Nanobody edits against a cyanobacterial peptidase C-terminal domain

The surface covered by the binder was a patch of strands and neighboring loops, with isoleucines, alanines and tyrosines lying among serines and other polar residues. It belonged to a peptidase C-terminal archaeal/bacterial domain-containing protein from Oscillatoria sp. FACHB-1407.

Target sequence: MTAEVKAQSSSEILLQETGVLETGDASLSSSGILYDEYTFEGSAGIPIRINWSSEEFPANLILLDSGYSILAIIAANGELIQEAGDSAIQNLETRPTATGASAGFSLSQPGMYRVIIAAPDAASDGQYSLSVVTETAP

Starting nanobody (VHH), numbered sequentially along the chain: QVQLQESGGGLVQPGGSLRLSCAASGDVLNILSMGWYRQSPGKQRELVATIFEGGGTNHVYSVKGRFTISRENAKNAWYLQMNSLKPEDTGVYYCHAITWSFRESWGQGTQVTVSS

Backbone model:
Amino acid sequence: MTAEVKAQSSSEILLQETGVLETGDASLSSSGILYDEYTFEGSAGIPIRINWSSEEFPANLILLDSGYSILAIIAANGELIQEAGDSAIQNLETRPTATGASAGFSLSQPGMYRVIIAAPDAASDGQYSLSVVTETAP
Amino acid sequence: QVQLQESGGGLVQPGGSLRLSCAASGDVLNILSMGWYRQSPGKQRELVATIFEGGGTNHVYSVKGRFTISRENAKNAWYLQMNSLKPEDTGVYYCHAITWSFRESWGQGTQVTVSS
């Protein structure tokens, strides 16, 4: 029997949320967009994967730093809409999933980061899921 | 969908102050974030400060403590208060907006020159 080299794969969950965008619970923009905001602690150079999905509305994701500078905007279909032009995010890739999207990247700086799940318009609300995990293990 | 017009630039001595204004029109209630960028001669346009619709602000390190971004909702106006100006702050300053539908808009720019 050959012993396998155990690269202990340990994904760490930085965020795990199931939420609802609805009036009275979620934040409301001046134009009527419902959104929820979450924070997580990021580590420099550690690959992260963000997954979000909803069967009820197309959920958009906004990634921000602690000062609310936008680092990336990713649509519900996985389309990268905007990425900051500096080096705050490295190796960003996005892809659609069955009911949402996924984004993988590394952060250049440790610290507090923000994730916004937003409705695409003022008529949209509903349930969603969000996870932020480290993607690889030493 | 958002139109932006900057004003308030000019010539100022080192140590002086200027207040830049950005007037927004069009779909202004849909603004997610506003920012000020600048472009110095021979350099790429760079971020200076941002303000999120919810009130959160960020200033790049080189201007922290000297520049303050703010907004006046009643006038659909945003400002950059620039104090303790240095020759390195010379450049064209641009107002930038992004909406909740993720459209970007830029102003035409206003010149700031810091010189003895």

All structures and outcomes here were computer predictions, with binding judged from a modelled interface and never measured.

At the start, the binder's CDR1 met target S30 and S31 through L29 and N30, and target I62 and I70 through L32. In CDR2, F52 lay against target Y68 and I116, while E53 and N58 made hydrogen bonds. CDR3 placed W100 and F102 on largely hydrophobic surface. Each mutant was compared with the parent, the best design up to that point. Edits always refer to binder residues.

1. L29→H + N30→G + W100→M + F102→R ranked far worse, and the model could not place the mutant reliably. The binder's L29 and N30 had held the target's serine loop, W100 had covered target S29, I33, Y35, I62 and A118, and F102 had rested on target N60, I62, I73 and I81. Giving up both aromatic rings and bringing a charge to a hydrophobic patch probably hurt, although no edit was isolated.

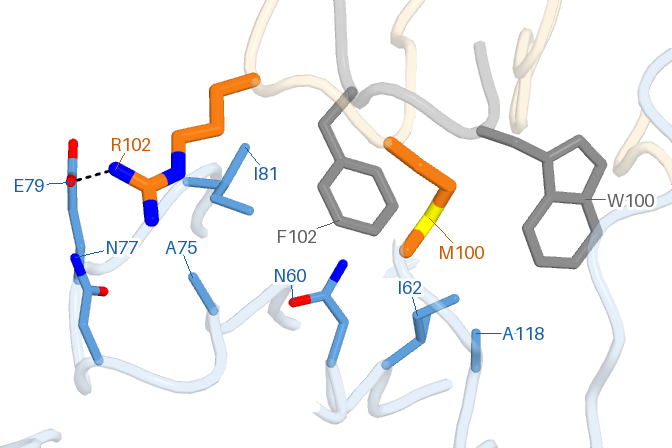
W100→M and F102→R near target N60, I62, I81 and A118, with old side chains gray, new ones orange and target residues blue. These views use one predicted model apiece and draw its polar contacts as dashes; a bond that most other predictions lack is treated as absent in the text.

2. With E104→R, computed binding went down. The CDR3 glutamate had only grazed target Q82, whereas arginine lay against target I81 and hydrogen-bonded to its backbone. These added contacts did not explain the decline.

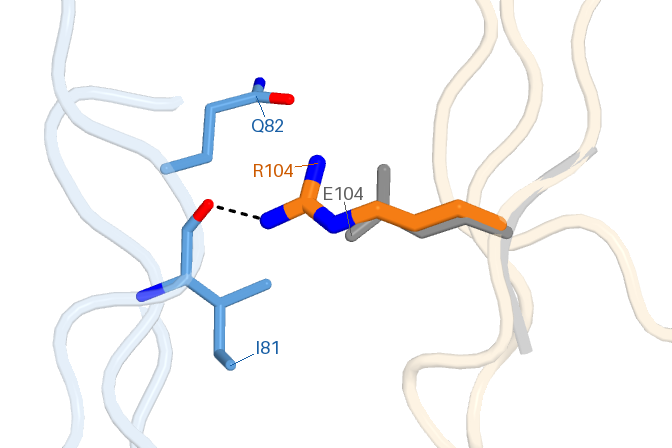
E104→R beside target I81 and Q82, with the old binder overlaid on the new pose.

3. N58→D came out ahead in the prediction and became the parent. Asparagine had touched target G67 and hydrogen-bonded to target S69, but aspartate kept no lasting contact. The pose shifted: binder L32 reached target I73, binder Y37 bonded to target Q82, and the backbone of binder T50 bonded to target S69, while binder E53 let go of the serine loop. The benefit seemed to come from this reseating.

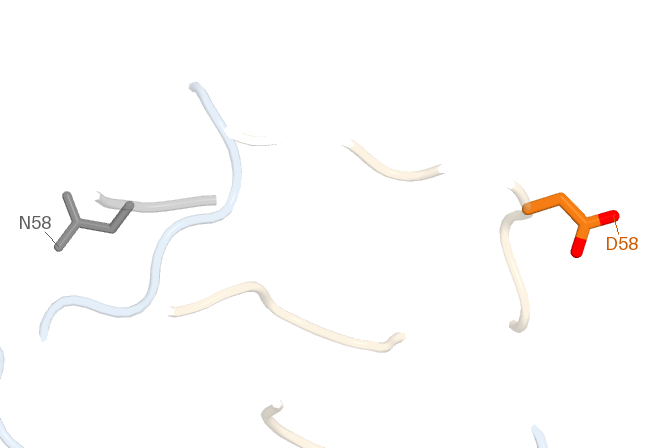
N58→D with the old binder overlaid on the new pose and no target residue near enough to draw.

4. The predicted effect of G56→D + F102→N was strongly negative. Glycine in CDR2 had brushed target S30, and aspartate found no stable partner. Phenylalanine had covered target N60, I73, A75 and I81, of which asparagine retained only I81, and binder N30 also lost target S31. A small polar side chain plausibly suited this mostly nonpolar patch poorly, though G56→D may have contributed.

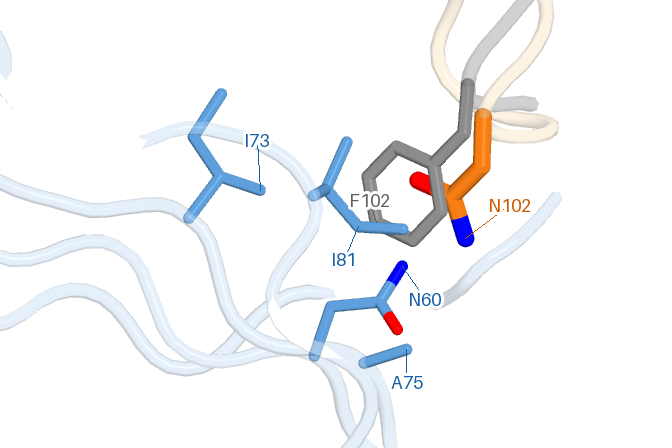
F102→N among target N60, I73, A75 and I81.

5. F52→G + I98→H ranked far worse and adopted a different pose. In the parent, F52 had spread across target Y35, I62, L64, Y68, I70 and I116, whereas glycine scarcely reached Y68. In CDR3, isoleucine had rested on target I81 and Q82, but histidine ended up at target Y68 and S69. Losing two hydrophobic supports together may have unseated the binder.

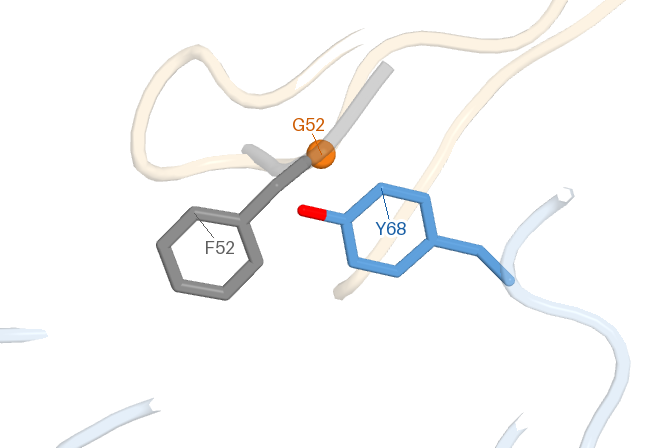
F52→G near target Y68, with the old binder overlaid on the new pose.

6. E104→R, now on the parent carrying D58, sent computed binding sharply down. Glutamate had no persistent partner, and arginine again engaged the side chain and backbone of target I81. The pose shifted, separating binder L32 from target I73 and breaking binder T50's hydrogen bonds to target S69 and I70. The local gain apparently cost more elsewhere.

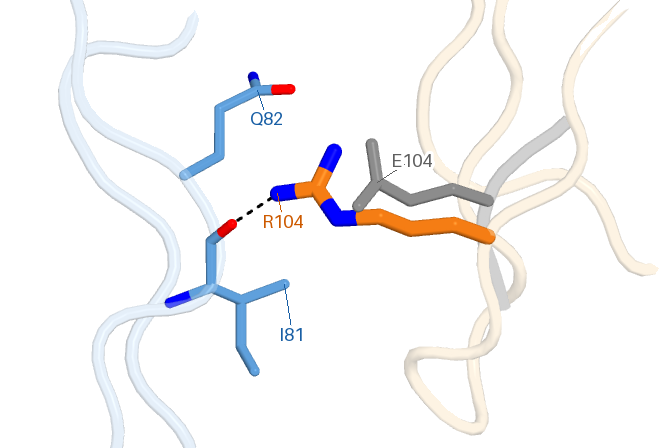
E104→R next to target I81 and Q82.

7. F52→M + H96→M came out far behind in the prediction. At position 52, methionine kept only target L64 and Y68 from the ring's broad footprint, and the backbone bond to Y68 disappeared. Position 96 lost its faint touch on target Q82, and binder T50, I51 and S62 lost contacts at target Y68 and S69. In this pose a flexible chain seemed a poor substitute for the ring, although the two edits were not separated.

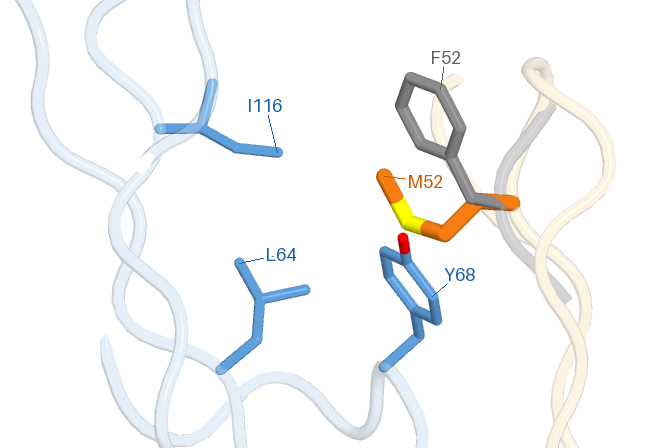
F52→M near target L64, Y68 and I116, with the old binder overlaid on the new pose.

8. For G55→R + I98→P, the predicted effect was strongly negative. Glycine in CDR2 had skimmed target S30 and Y35, and arginine hydrogen-bonded to target S27 and Y35 in a different pose. Position 98 left target I81 and Q82 for I70. Proline restricts the backbone and may have distorted CDR3, a cost the new bonds might not have repaid.

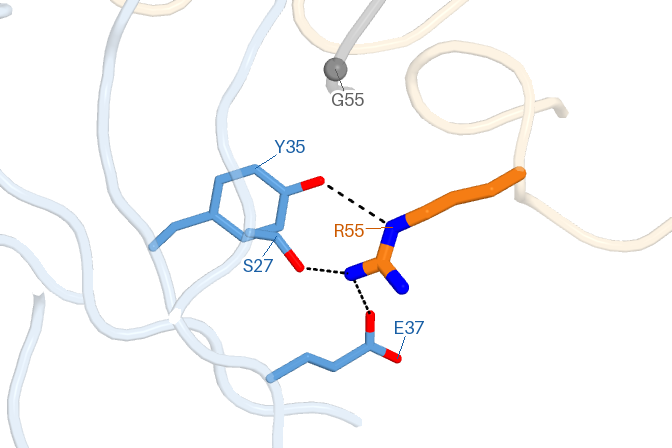
G55→R near target S27, Y35 and E37, with the old binder overlaid on the new pose.

9. L29→T + S33→T + W100→S + F102→M ranked far worse. Binder T29 touched target S31 but lost leucine's backbone bond to it, and binder T33 settled on target I70. Methionine preserved the contacts of F102. Serine at position 100 kept target I33 and bonded to target N60 and P120, but gave up target S29, I62 and A118. Losing tryptophan's broad surface was a likely cost, as was the loosening of CDR1, where N30 lost target S31 and L32 lost target I73.

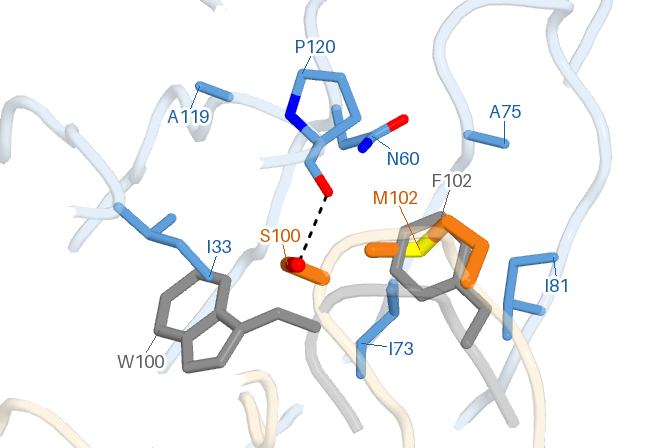
W100→S and F102→M among target I33, N60, I73, A75, I81 and P120.

10. S33→T alone left computed binding about level, and the parent stayed. Serine had lightly touched target I70, I73 and Q82, while threonine, with its extra methyl group, packed against I70. Binder T50 rearranged its contacts, E53 regained target S30, and L32 lost target I73. These changes appeared to cancel, suggesting that this edit was not the main problem in mutant 9.

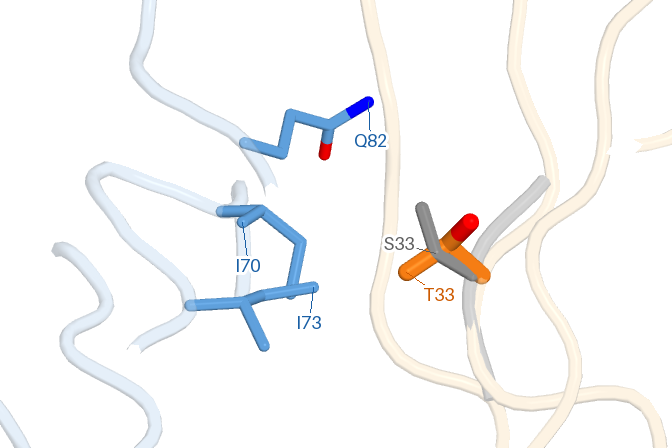
S33→T near target I70, I73 and Q82.

11. G54→N came out far behind in the prediction. Glycine had just reached target Y35, and asparagine hydrogen-bonded to target Y68. The pose shifted and binder E53 returned to the serine loop, while the contacts that L32, Y37 and T50 had gained in mutant 3 were lost. The new bond seemingly came at the price of that seating.

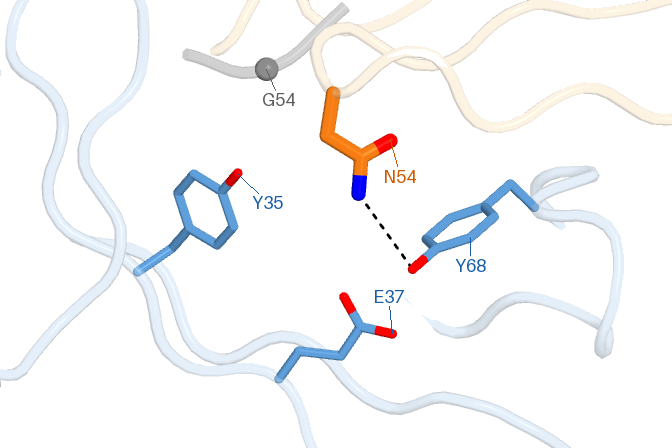
G54→N near target Y35, E37 and Y68, with the old binder overlaid on the new pose.

12. N30→D + G54→K + F102→L + E104→R ranked better, and all four edits were carried forward. Binder D30 preserved the contacts with target S31. Lysine, far longer than glycine, lay along target Y68, hydrogen-bonded to Y35 and formed a salt bridge with E37. Leucine kept target N60, I73 and A75, leaving I81 to arginine. In the shifted pose, binder T57 bonded to target S69 and binder D58 reached target A84 and G85, while Y37 and T50 lost hydrogen bonds. E104→R had twice ranked lower alone with the same local contacts, so its companions probably enabled the gain, though none could be credited individually.

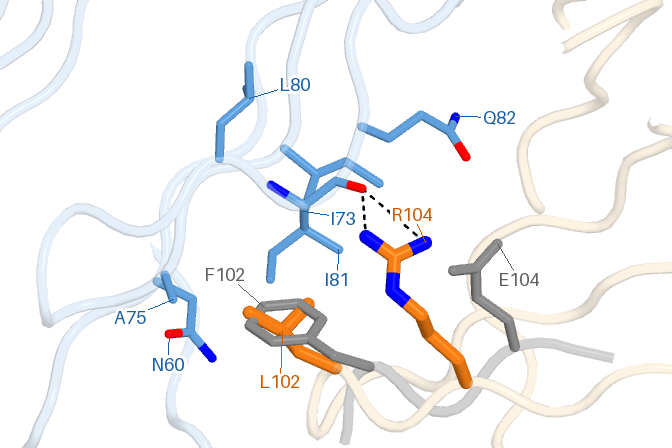
F102→L and E104→R near target N60, I73, A75, I81 and Q82.

13. With I31→F + F52→G, computed binding went up, giving a new parent. Neither residue at binder position 31 held a steady contact. F52 had by now narrowed to target L64, Y68 and I70, and glycine only grazed I70. Binder D30 gained hydrogen bonds to target S29 and S30, although L29 lost target S30, K54 lost its salt bridge and W100 lost target I62. Unlike in mutant 5, I98 remained and K54 covered target Y68, which may have made the ring dispensable.

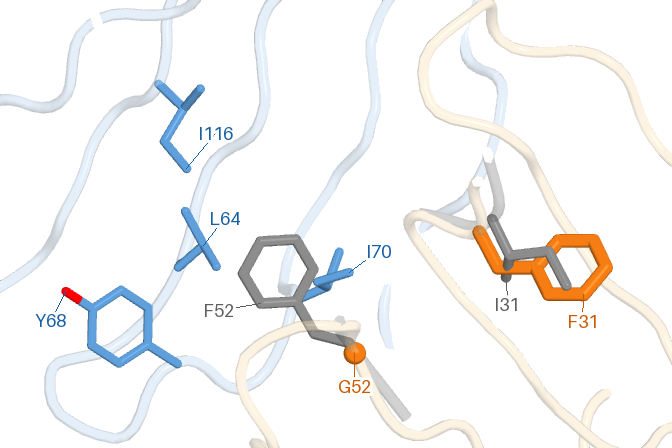
F52→G and I31→F, shown with target L64, Y68, I70 and I116.

14. D30→E + G56→R + I98→F + R104→L had a strongly negative predicted effect, and no dependable pose emerged. Binder D30 had bonded across target S29, S30 and S31, G56 had sat close to target G67 through S69, and I98 and R104 had shared target I81. Longer or bulkier residues may have fitted poorly, and leucine could not supply arginine's hydrogen bond, but the individual costs remained unknown.

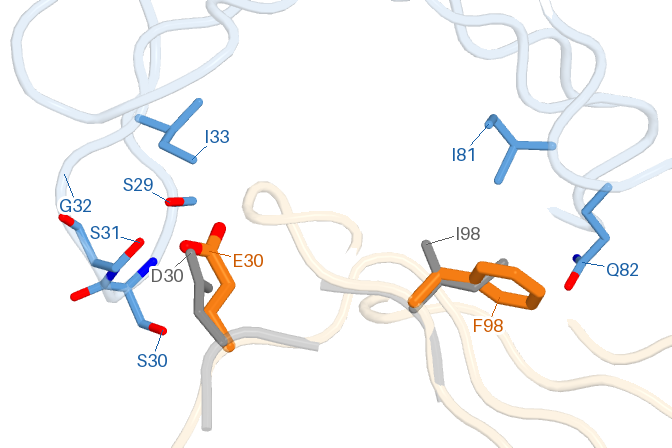
D30→E and I98→F near target S29, S30, S31, I81 and Q82, with the mutant overlaid on the parent's pose.

15. D30→G + S33→D + I98→R + S101→Q ranked far worse, again without a reliable placement. Glycine removed the carboxylate that had held the serine loop. Binder S33 had bonded to target Q82, I98 had lain against target I81 and Q82, and S101 had brushed target I33 and P120. New charges near hydrophobic surface could have compounded the loss.

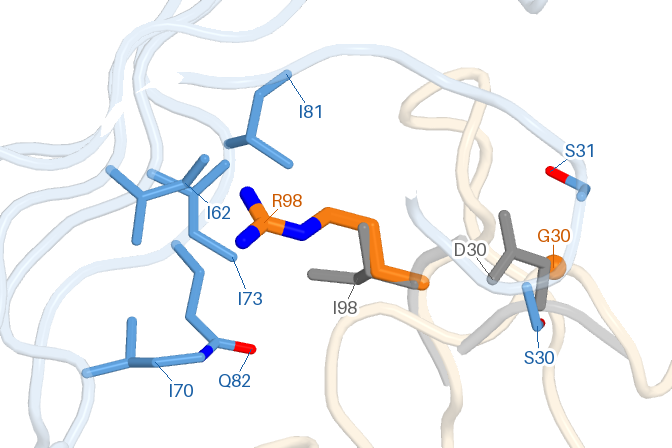
D30→G and I98→R near target S30, S31, I81 and Q82, with the mutant overlaid on the parent's pose.

The best design overall was mutant 13, carrying N30→D + I31→F + F52→G + G54→K + N58→D + F102→L + E104→R. It ranked far better than the start and had a confidently predicted interface.

Final sequence: QVQLQESGGGLVQPGGSLRLSCAASGDVLDFLSMGWYRQSPGKQRELVATIGEKGGTDHVYSVKGRFTISRENAKNAWYLQMNSLKPEDTGVYYCHAITWSLRRSWGQGTQVTVSS

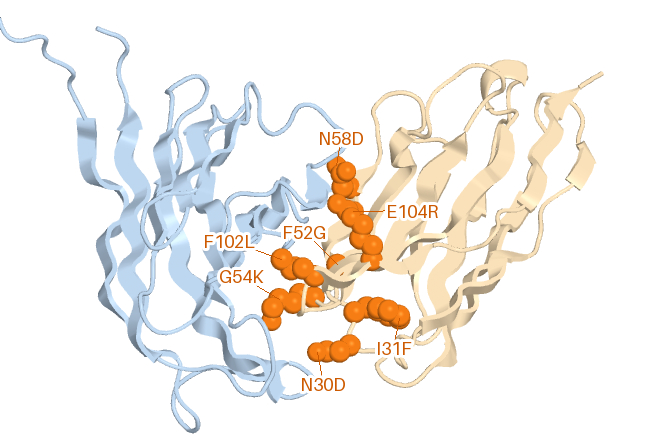
The final complex, with the target pale blue, the binder pale orange and side chains differing from the start as orange spheres.

The predictions favored hydrophobic cover at the center of this surface: binder L32 on target I62, I70 and I73, I98 on target I81, W100 on target I33, Y35, I116 and A118, and a nonpolar residue such as L102 on target I73 and A75. Around it they favored hydrogen-bonding partners, with a short carboxylate, D30, at the serine loop, a long K54 at target Y35 and Y68, and S33 at target Q82. D58 was favored even though it ended up near the like charge of target D86. R104, and glycine at position 52, succeeded only in particular combinations.

The predictions argued against asparagine at binder position 54 and, from combined edits only, against replacing I98 or W100, putting polar residues at 102, or removing the side chain at 30. They also cautioned against adding a hydrogen bond that pulled the rest of the binder out of its seat.